Sequence substitutions in a minibinder against an acyl carrier protein

Target, an acyl carrier protein from Rhodobacterales: MNKQELIDLSLERLQKFLGREVSEKDLDIGYDSLGADSMDMVVLAFDLEQHLGKPIAPEIFLEHETLRAALEDVIAR

Starting design, a 91-residue minibinder: SDEEAARRFRKKMRVLFKFLDVYLKAQRKVERLKAEGEEENAEEIEMFKAIMQIVYAWAKRTNPALAEIIEELTPEEIEEAIEEFEEAEAQ

Co-folded model of the target and the binder:
Amino acid sequence: MNKQELIDLSLERLQKFLGREVSEKDLDIGYDSLGADSMDMVVLAFDLEQHLGKPIAPEIFLEHETLRAALEDVIAR
Amino acid sequence: SDEEAARRFRKKMRVLFKFLDVYLKAQRKVERLKAEGEEENAEEIEMFKAIMQIVYAWAKRTNPALAEIIEELTPEEIEEAIEEFEEAEAQ
């Protein structure tokens, strides 16, 4: 899985969870500015794991403040 | 340094209480979905139960003592713990 594919999938899934448009411009704003709480981010991690068939540690999303930082950490592991 | 160690500890505590908040919200969601229609909502109920298990798995990896007590806590007890942490952070 390359980084852009992970980004595109994450944005698509988060947009569905939040019920509003989420795009690449949102990768670097904080979760609270997105309107995403800790539950939303753990659900995203779970959903990504299910779609990708690979383990994703949900704490990664809670340890970072932005989606870009979390997704880069996912790839680095 | 002592300052760096305190910063790392506080960050770890924030993640811990974020997971407790997730557990609380998932638990409440399961209760609400069951009340609205357990059969109709079975798939969503299982998803939120899986989210609760994610919190258990994280606790087992990082703080086994917490993993042992988390199932025993009521939603009210979890909420009180979160409020106490947030009050301590504000000081």
């Amino acid at each position: 899985m390359n980084k852009q594919e992970l980004i595109d999938l994450s944005l698509e899934r988060l947009q569905k969870f939040l019920g509003r448009e989420v795009s690449e411009k949102d990768l670097d704003i904080g979760y609270d500015s997105l309107g995403a709480d800790s539950m939303d981010m753990v659900v995203l991690a779970f959903d990504l794991e299910q779609h990708l068939g690979k383990p994703i540690a949900p704490e990664i999303f809670l340890e970072h403040e932005t989606l870009r930082a979390a997704l880069e950490d996912v790839i680095a592991r | 340094s002592d300052e760096e160690a305190a910063r790392r500890f506080r960050k770890k505590m924030r993640v811990l209480f974020k997971f407790l908040d997730v557990y609380l919200k998932a638990q409440r969601k399961v209760e609400r979905l069951k009340a609205e229609g357990e059969e109709e909502n079975a798939e969503e109920i299982e998803m939120f139960k899986a989210i609760m298990q994610i919190v258990y798995a994280w606790a087992k990896r990082t703080n086994p003592a917490l993993a042992e007590i988390i199932e025993e806590l009521t939603p009210e007890e979890i909420e009180e713990a979160i409020e106490e942490f947030e009050e301590a952070e504000a000081q």

The site was a largely helical patch of the target, with hydrophobic M39, V42, V43, F46, P58 and L62 alongside acidic D37, E59 and E63. The binder met it with two helices, helix 1 presenting V15, K18, F19, V22 and K25, and helix 2 presenting M47, F48, A50, I51, I54, W58 and R61.

All structures and the effects of all sequence changes were inferred by computational prediction, not measured. Substitutions always refer to the binder. Each mutant was made from, and compared with, the working design, meaning the best one up to that point.

Mutant 1. K18L/F48V/I51V altered both helices. K18 had lain against the target's L62 and hydrogen-bonded to its backbone, F48 had touched target M39, and I51 had rested on target V42, V43 and F46. The combination was predicted to weaken binding greatly, and no reliable pose emerged. Leucine cannot make lysine's side-chain hydrogen bond and both valines are smaller than what they replaced, so several losses may have added up.

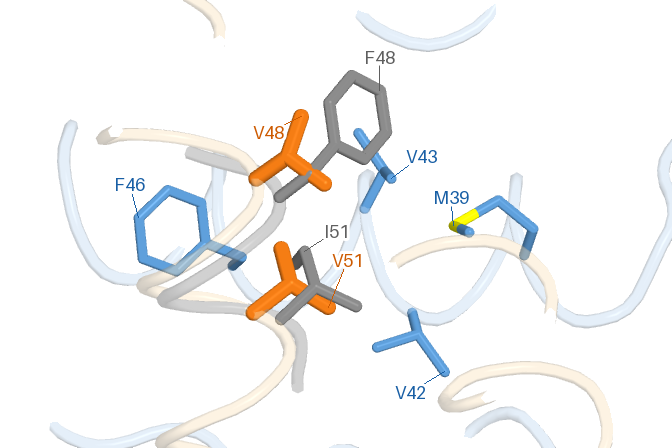
I51V and F48V overlaid on the earlier design's pose near target M39, V42, V43 and F46, with old side chains gray, new ones orange and target residues blue. In every panel, a dashed line is a polar contact in that particular model; the description keeps to bonds found in a majority of the models.

Mutant 2. K18S/I54A shortened the lysine that bonded to the target's L62 backbone and the isoleucine that contacted target F46 and P58. Predicted affinity was much lower. S18 still touched L62 but made no hydrogen bond, A54 reached only F46, and the binder's R61 lost its salt bridge to target E59. The short side chains probably left too much of the site uncovered.

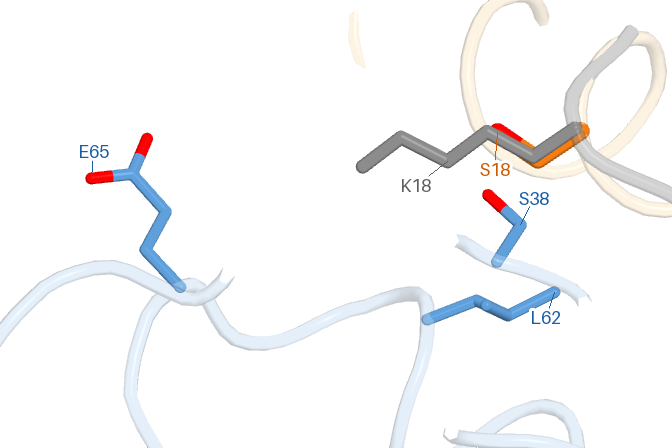
K18S beside target S38, L62 and E65.

Mutant 3. I51L/I54Y replaced the two isoleucines flanking the target's F46, of which I51 also met V42 and V43, and I54 met P58. The mutant came out about level in the prediction and was not kept. L51 added target M39 to its contacts, while Y54 added V42 and a hydrogen bond to the I56 backbone. The binder's W58 gained contact with target P58 and a hydrogen bond to E59, but F48 left target M39 and the R61 salt bridge disappeared. Gains and losses may have cancelled.

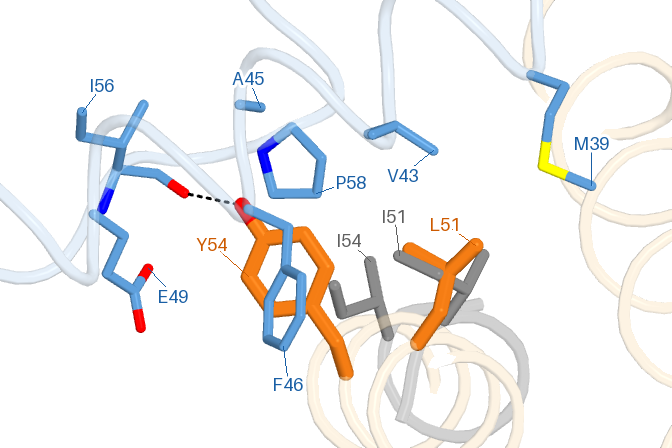
I54Y and I51L among target M39, V43, A45, F46, I56 and P58.

Mutant 4. K25R/I54Y changed the lysine paired with the target's D37 and, again, the isoleucine on target F46 and P58. This pair was predicted to strengthen binding and became the working design. R25 kept the salt bridge and also leaned on target M39. Y54 spread over target V42, A45, F46 and P58 and hydrogen-bonded to the I56 backbone, while binder W58 and R61 changed contacts as in mutant 3. Tyrosine plausibly suited this spot because its ring covers hydrophobic surface while its hydroxyl can reach the backbone. Since mutant 3 also carried it, however, the gain may have depended on adding R25 or retaining I51.

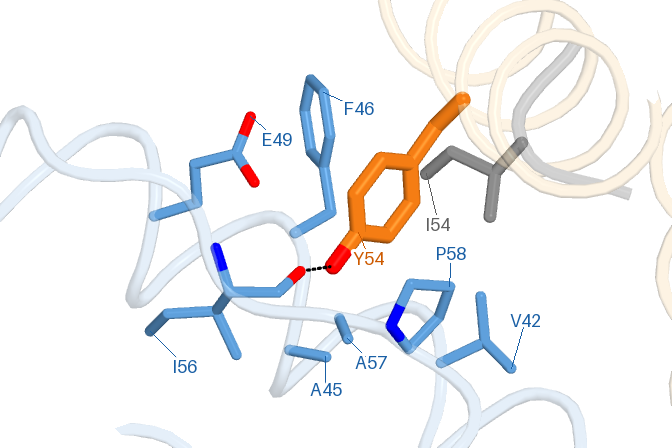
I54Y surrounded by target V42, A45, F46, I56 and P58.

Mutant 5. F19H/F48M/Y54G replaced three aromatic residues. F19 had sat against the target's P58, E59 and L62, F48 against M39, and Y54 across the patch around F46. The result was expected to be a far weaker binder, and it could not be placed on the target with confidence. Glycine removes the side chain and tends to destabilize helices, and histidine is more polar than phenylalanine, so either could have contributed.

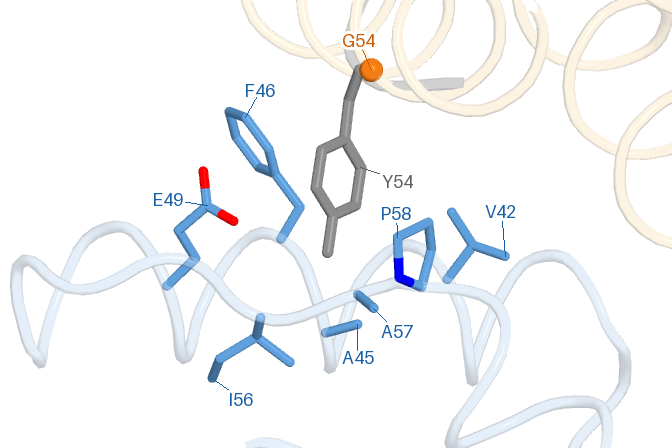
Y54G overlaid on the earlier design's pose near target V42, A45, F46, I56 and P58.

Mutant 6. In F19D/V22P/A50S, the original residues had contacted the target's P58, E59 and L62 (F19), S38, M39 and V42 (V22), and F46 (A50). This mutant fell far behind in the prediction, with no dependable binding pose. Aspartate would put a negative charge near target E59, proline would interrupt the backbone hydrogen bonding of helix 1, and serine would bring a hydroxyl to a hydrophobic contact. Their effects could not be separated.

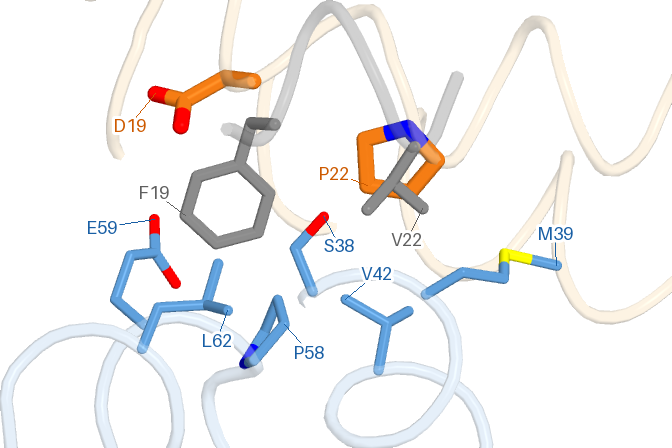
V22P and F19D with target S38, M39, V42, P58, E59 and L62.

Mutant 7. V15A/F19L/V22K ran along helix 1, where V15 had touched the target's L62 and E63, F19 the patch around P58, and V22 the one around M39. Predicted affinity dropped sharply. A15 kept its partners, L19 lost target E59, and K22 kept its partners while adding a hydrogen bond to target S38. Binder Y54 and W58 even picked up target E49 and A57, respectively. The contacts alone did not explain so large a drop, though less hydrophobic bulk and a charge beside target M39 and V42 may have mattered.

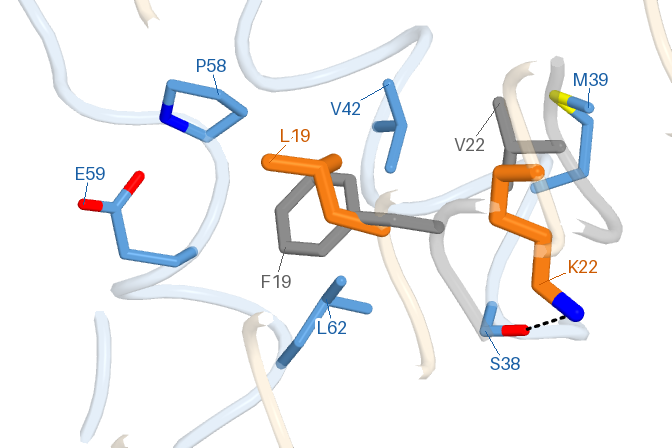
F19L and V22K facing target S38, M39, V42, P58, E59 and L62.

Mutant 8. K11E/F19K/A50V changed a lysine that grazed the target's E63, the phenylalanine on target P58, E59 and L62, and the alanine against target F46. Binding was predicted to weaken severely, and no convincing complex formed. E11 may have been repelled by target E63, K19 would be a poor cover for P58 and L62, and V50 might have crowded F46.

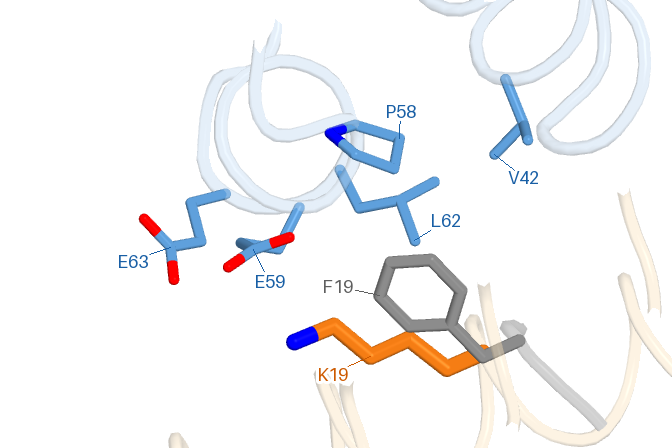
F19K near target V42, P58, E59, L62 and E63.

Mutant 9. K18L/W58F replaced a lysine that by now only brushed the target's S38 and L62, and a tryptophan that lay on target P58 and E59 and hydrogen-bonded to E59. The mutant was expected to be a much weaker binder. L18 remained marginal, F58 kept the packing without the hydrogen bond, and binder V15 lost target E63. These modest changes did not readily account for the result, although removing a positive charge near an acidic surface could have contributed.

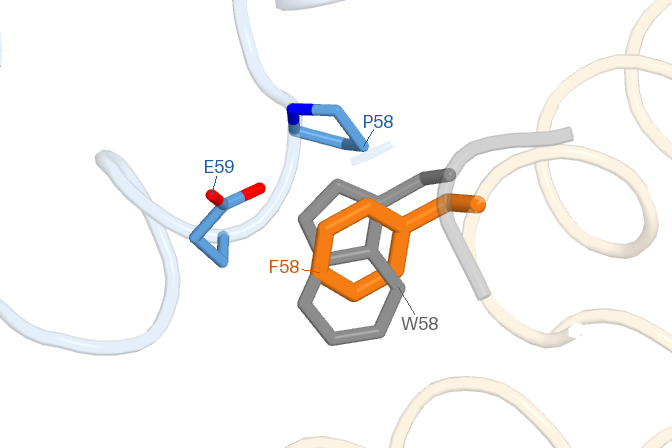
W58F against target P58 and E59.

Mutant 10. Y54W/W58Y exchanged two aromatics, the tyrosine bonded to the target's I56 backbone and the tryptophan bonded to target E59. It came out well behind in the prediction. Y58 retained the E59 bond and added target A57. W54 stayed on target A45, F46 and P58, but gave up V42 and the backbone bond for packing and a hydrogen bond with E49. The larger ring may have fitted less well, and a new hydrogen bond was evidently no guarantee of improvement.

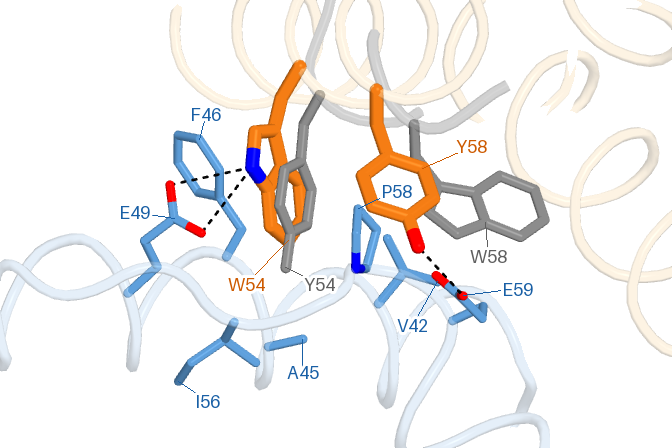
Y54W and W58Y with target V42, A45, F46, E49, I56, P58 and E59.

Mutant 11. Y54G/E72N combined a change at the tyrosine spanning the target's V42, A45, F46 and P58 with one in helix 3, where E72 had no lasting target contact. Predicted affinity was far lower. G54 scarcely reached target F46, binder A50 lost its contact with that ring, and N72 stayed off the target. Loss of the tyrosine was the likelier cause, though it was not tested alone.

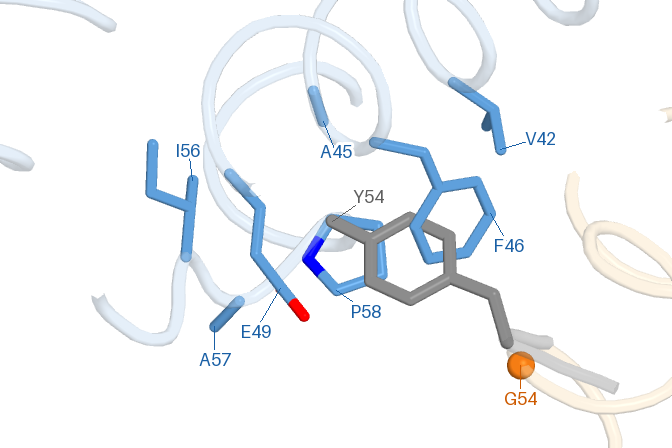
Y54G opposite target V42, A45, F46, I56 and P58.

Mutant 12. W58F/R61S/N63M changed the tryptophan on the target's P58 and E59, along with two binder residues that had no steady target contact in the working design. The mutant came out ahead in the prediction and became the working design. F58 lay on target P58 and E59 without a hydrogen bond, S61 made no stable contact, and M63, in a loop, just reached E59. The contacts offered no clear reason for the gain. They did suggest that the tryptophan's hydrogen bond was dispensable, and that W58F alone might not explain mutant 9.

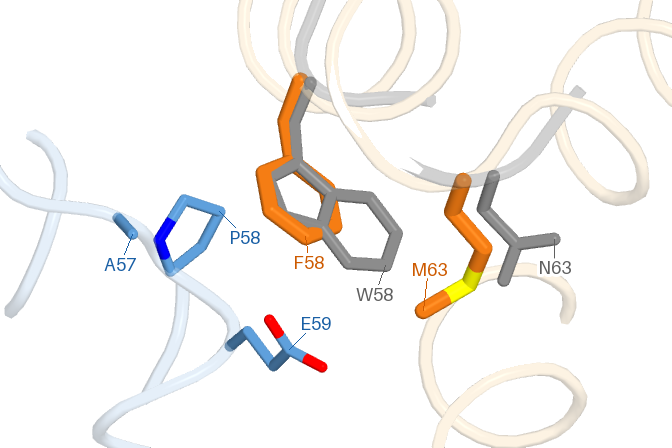
W58F and N63M near target A57, P58 and E59.

Mutant 13. F19R/I51Q altered the phenylalanine on the target's P58, E59 and L62 and the isoleucine that now contacted target V43 and F46. A large loss of binding was predicted, with no trustworthy pose. Arginine could in principle pair with target E59, but both substitutions put polar groups on mostly hydrophobic surface, where shedding water would probably be costly.

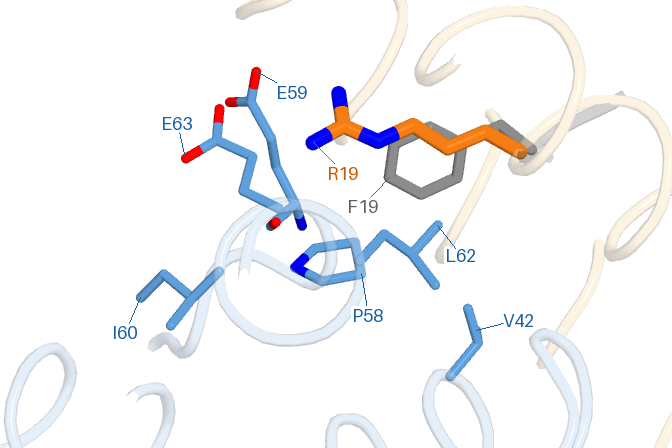
F19R overlaid on the earlier design's pose near target V42, P58, E59, L62 and E63.

Mutant 14. V22L/V55A enlarged the valine on the target's S38, M39 and V42 and trimmed one that lightly touched target V42. This mutant was expected to be a weaker binder. L22 kept the same partners, while A55 no longer held any contact. Binder K18, M47 and I51 gained target L62, V43 and V42, respectively, but Y54 lost target V42, A45 and its bond to the I56 backbone. The changed bulk may have shifted the helices enough to unseat the tyrosine.

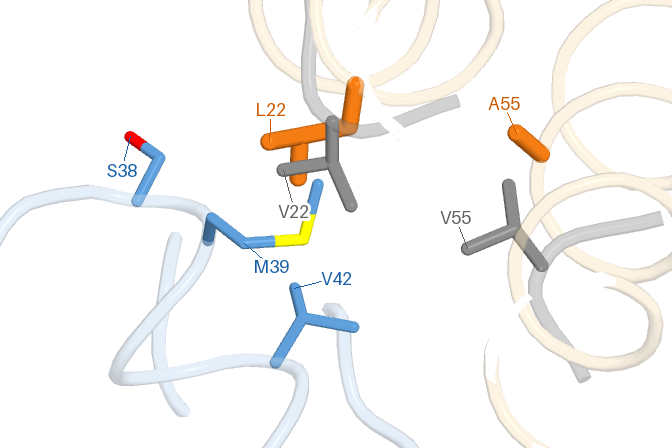
V22L and V55A beside target S38, M39 and V42.

Mutant 15. M47F/T62S replaced a methionine that no longer touched the target consistently and a threonine at the fringe of target E59. Predicted affinity was higher, and the mutant became the working design. F47 settled on target V43 and F46, S62 made no persistent contact, and binder F48 left target M39. A rigid aromatic ring extending the hydrophobic interface was a plausible reason, although T62S could have shared in the effect.

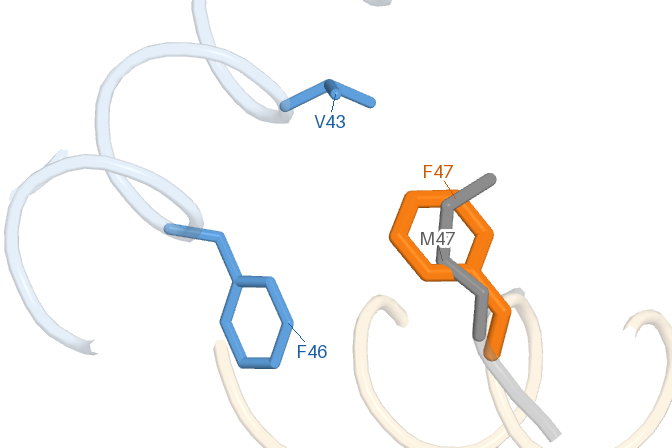
M47F against target V43 and F46.

Mutant 16. I51K/F58Y changed the isoleucine on the target's V43 and F46 and the phenylalanine on target A57, P58 and E59. The pair was predicted to weaken binding drastically and yielded no reliable pose. Burying a lysine against hydrophobic residues seemed the more likely problem, since the tyrosine added only a hydroxyl, but neither substitution was isolated.

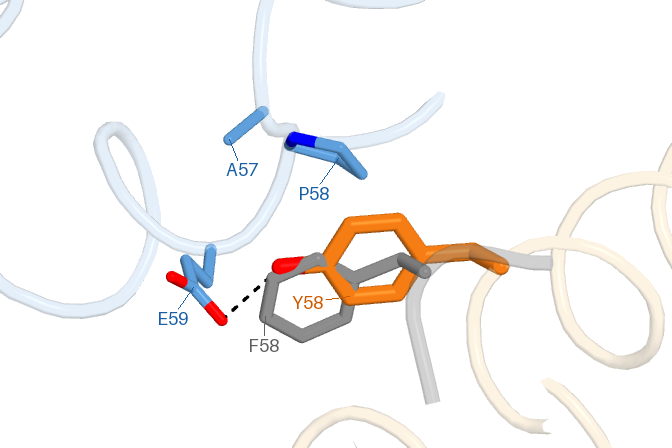
F58Y next to target A57, P58 and E59.

The best design overall was mutant 15, which carried K25R/M47F/I54Y/W58F/R61S/T62S/N63M. It had a confidently modelled interface and was expected to be a far stronger binder than the starting design.

Final design: SDEEAARRFRKKMRVLFKFLDVYLRAQRKVERLKAEGEEENAEEIEFFKAIMQYVYAFAKSSMPALAEIIEELTPEEIEEAIEEFEEAEAQ

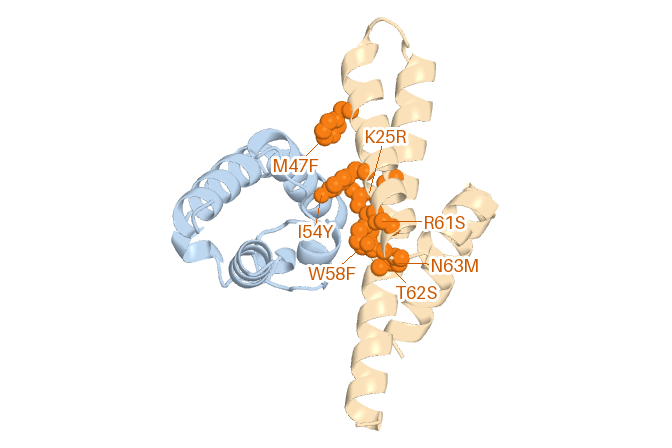
The whole final complex, with the target pale blue, the binder pale orange and the side chains that differ from the start as orange spheres.

Against this target, the predictions favored broad hydrophobic coverage with polar contacts at its edges. On binder helix 2, F47, A50, I51 and Y54 surrounded the target's F46, with the tyrosine also bonding to the target's I56 backbone, and F58 covered target A57, P58 and E59. On helix 1, V15 and F19 met target L62, and a compact V22 sat on target S38, M39 and V42. At the rim, binder R25 paired with target D37, and K11 bonded to the backbone of target E63.

Because substitutions were always tested in groups, the things to avoid were also inferences. The predictions disfavored mutants that replaced binder F19 or K18, put polar or charged residues at 51, placed glycine, alanine or tryptophan at 54, or introduced proline, lysine or leucine at 22. They favored keeping the hydrophobic center closely fitted and reserving positive charges for the target's acidic rim.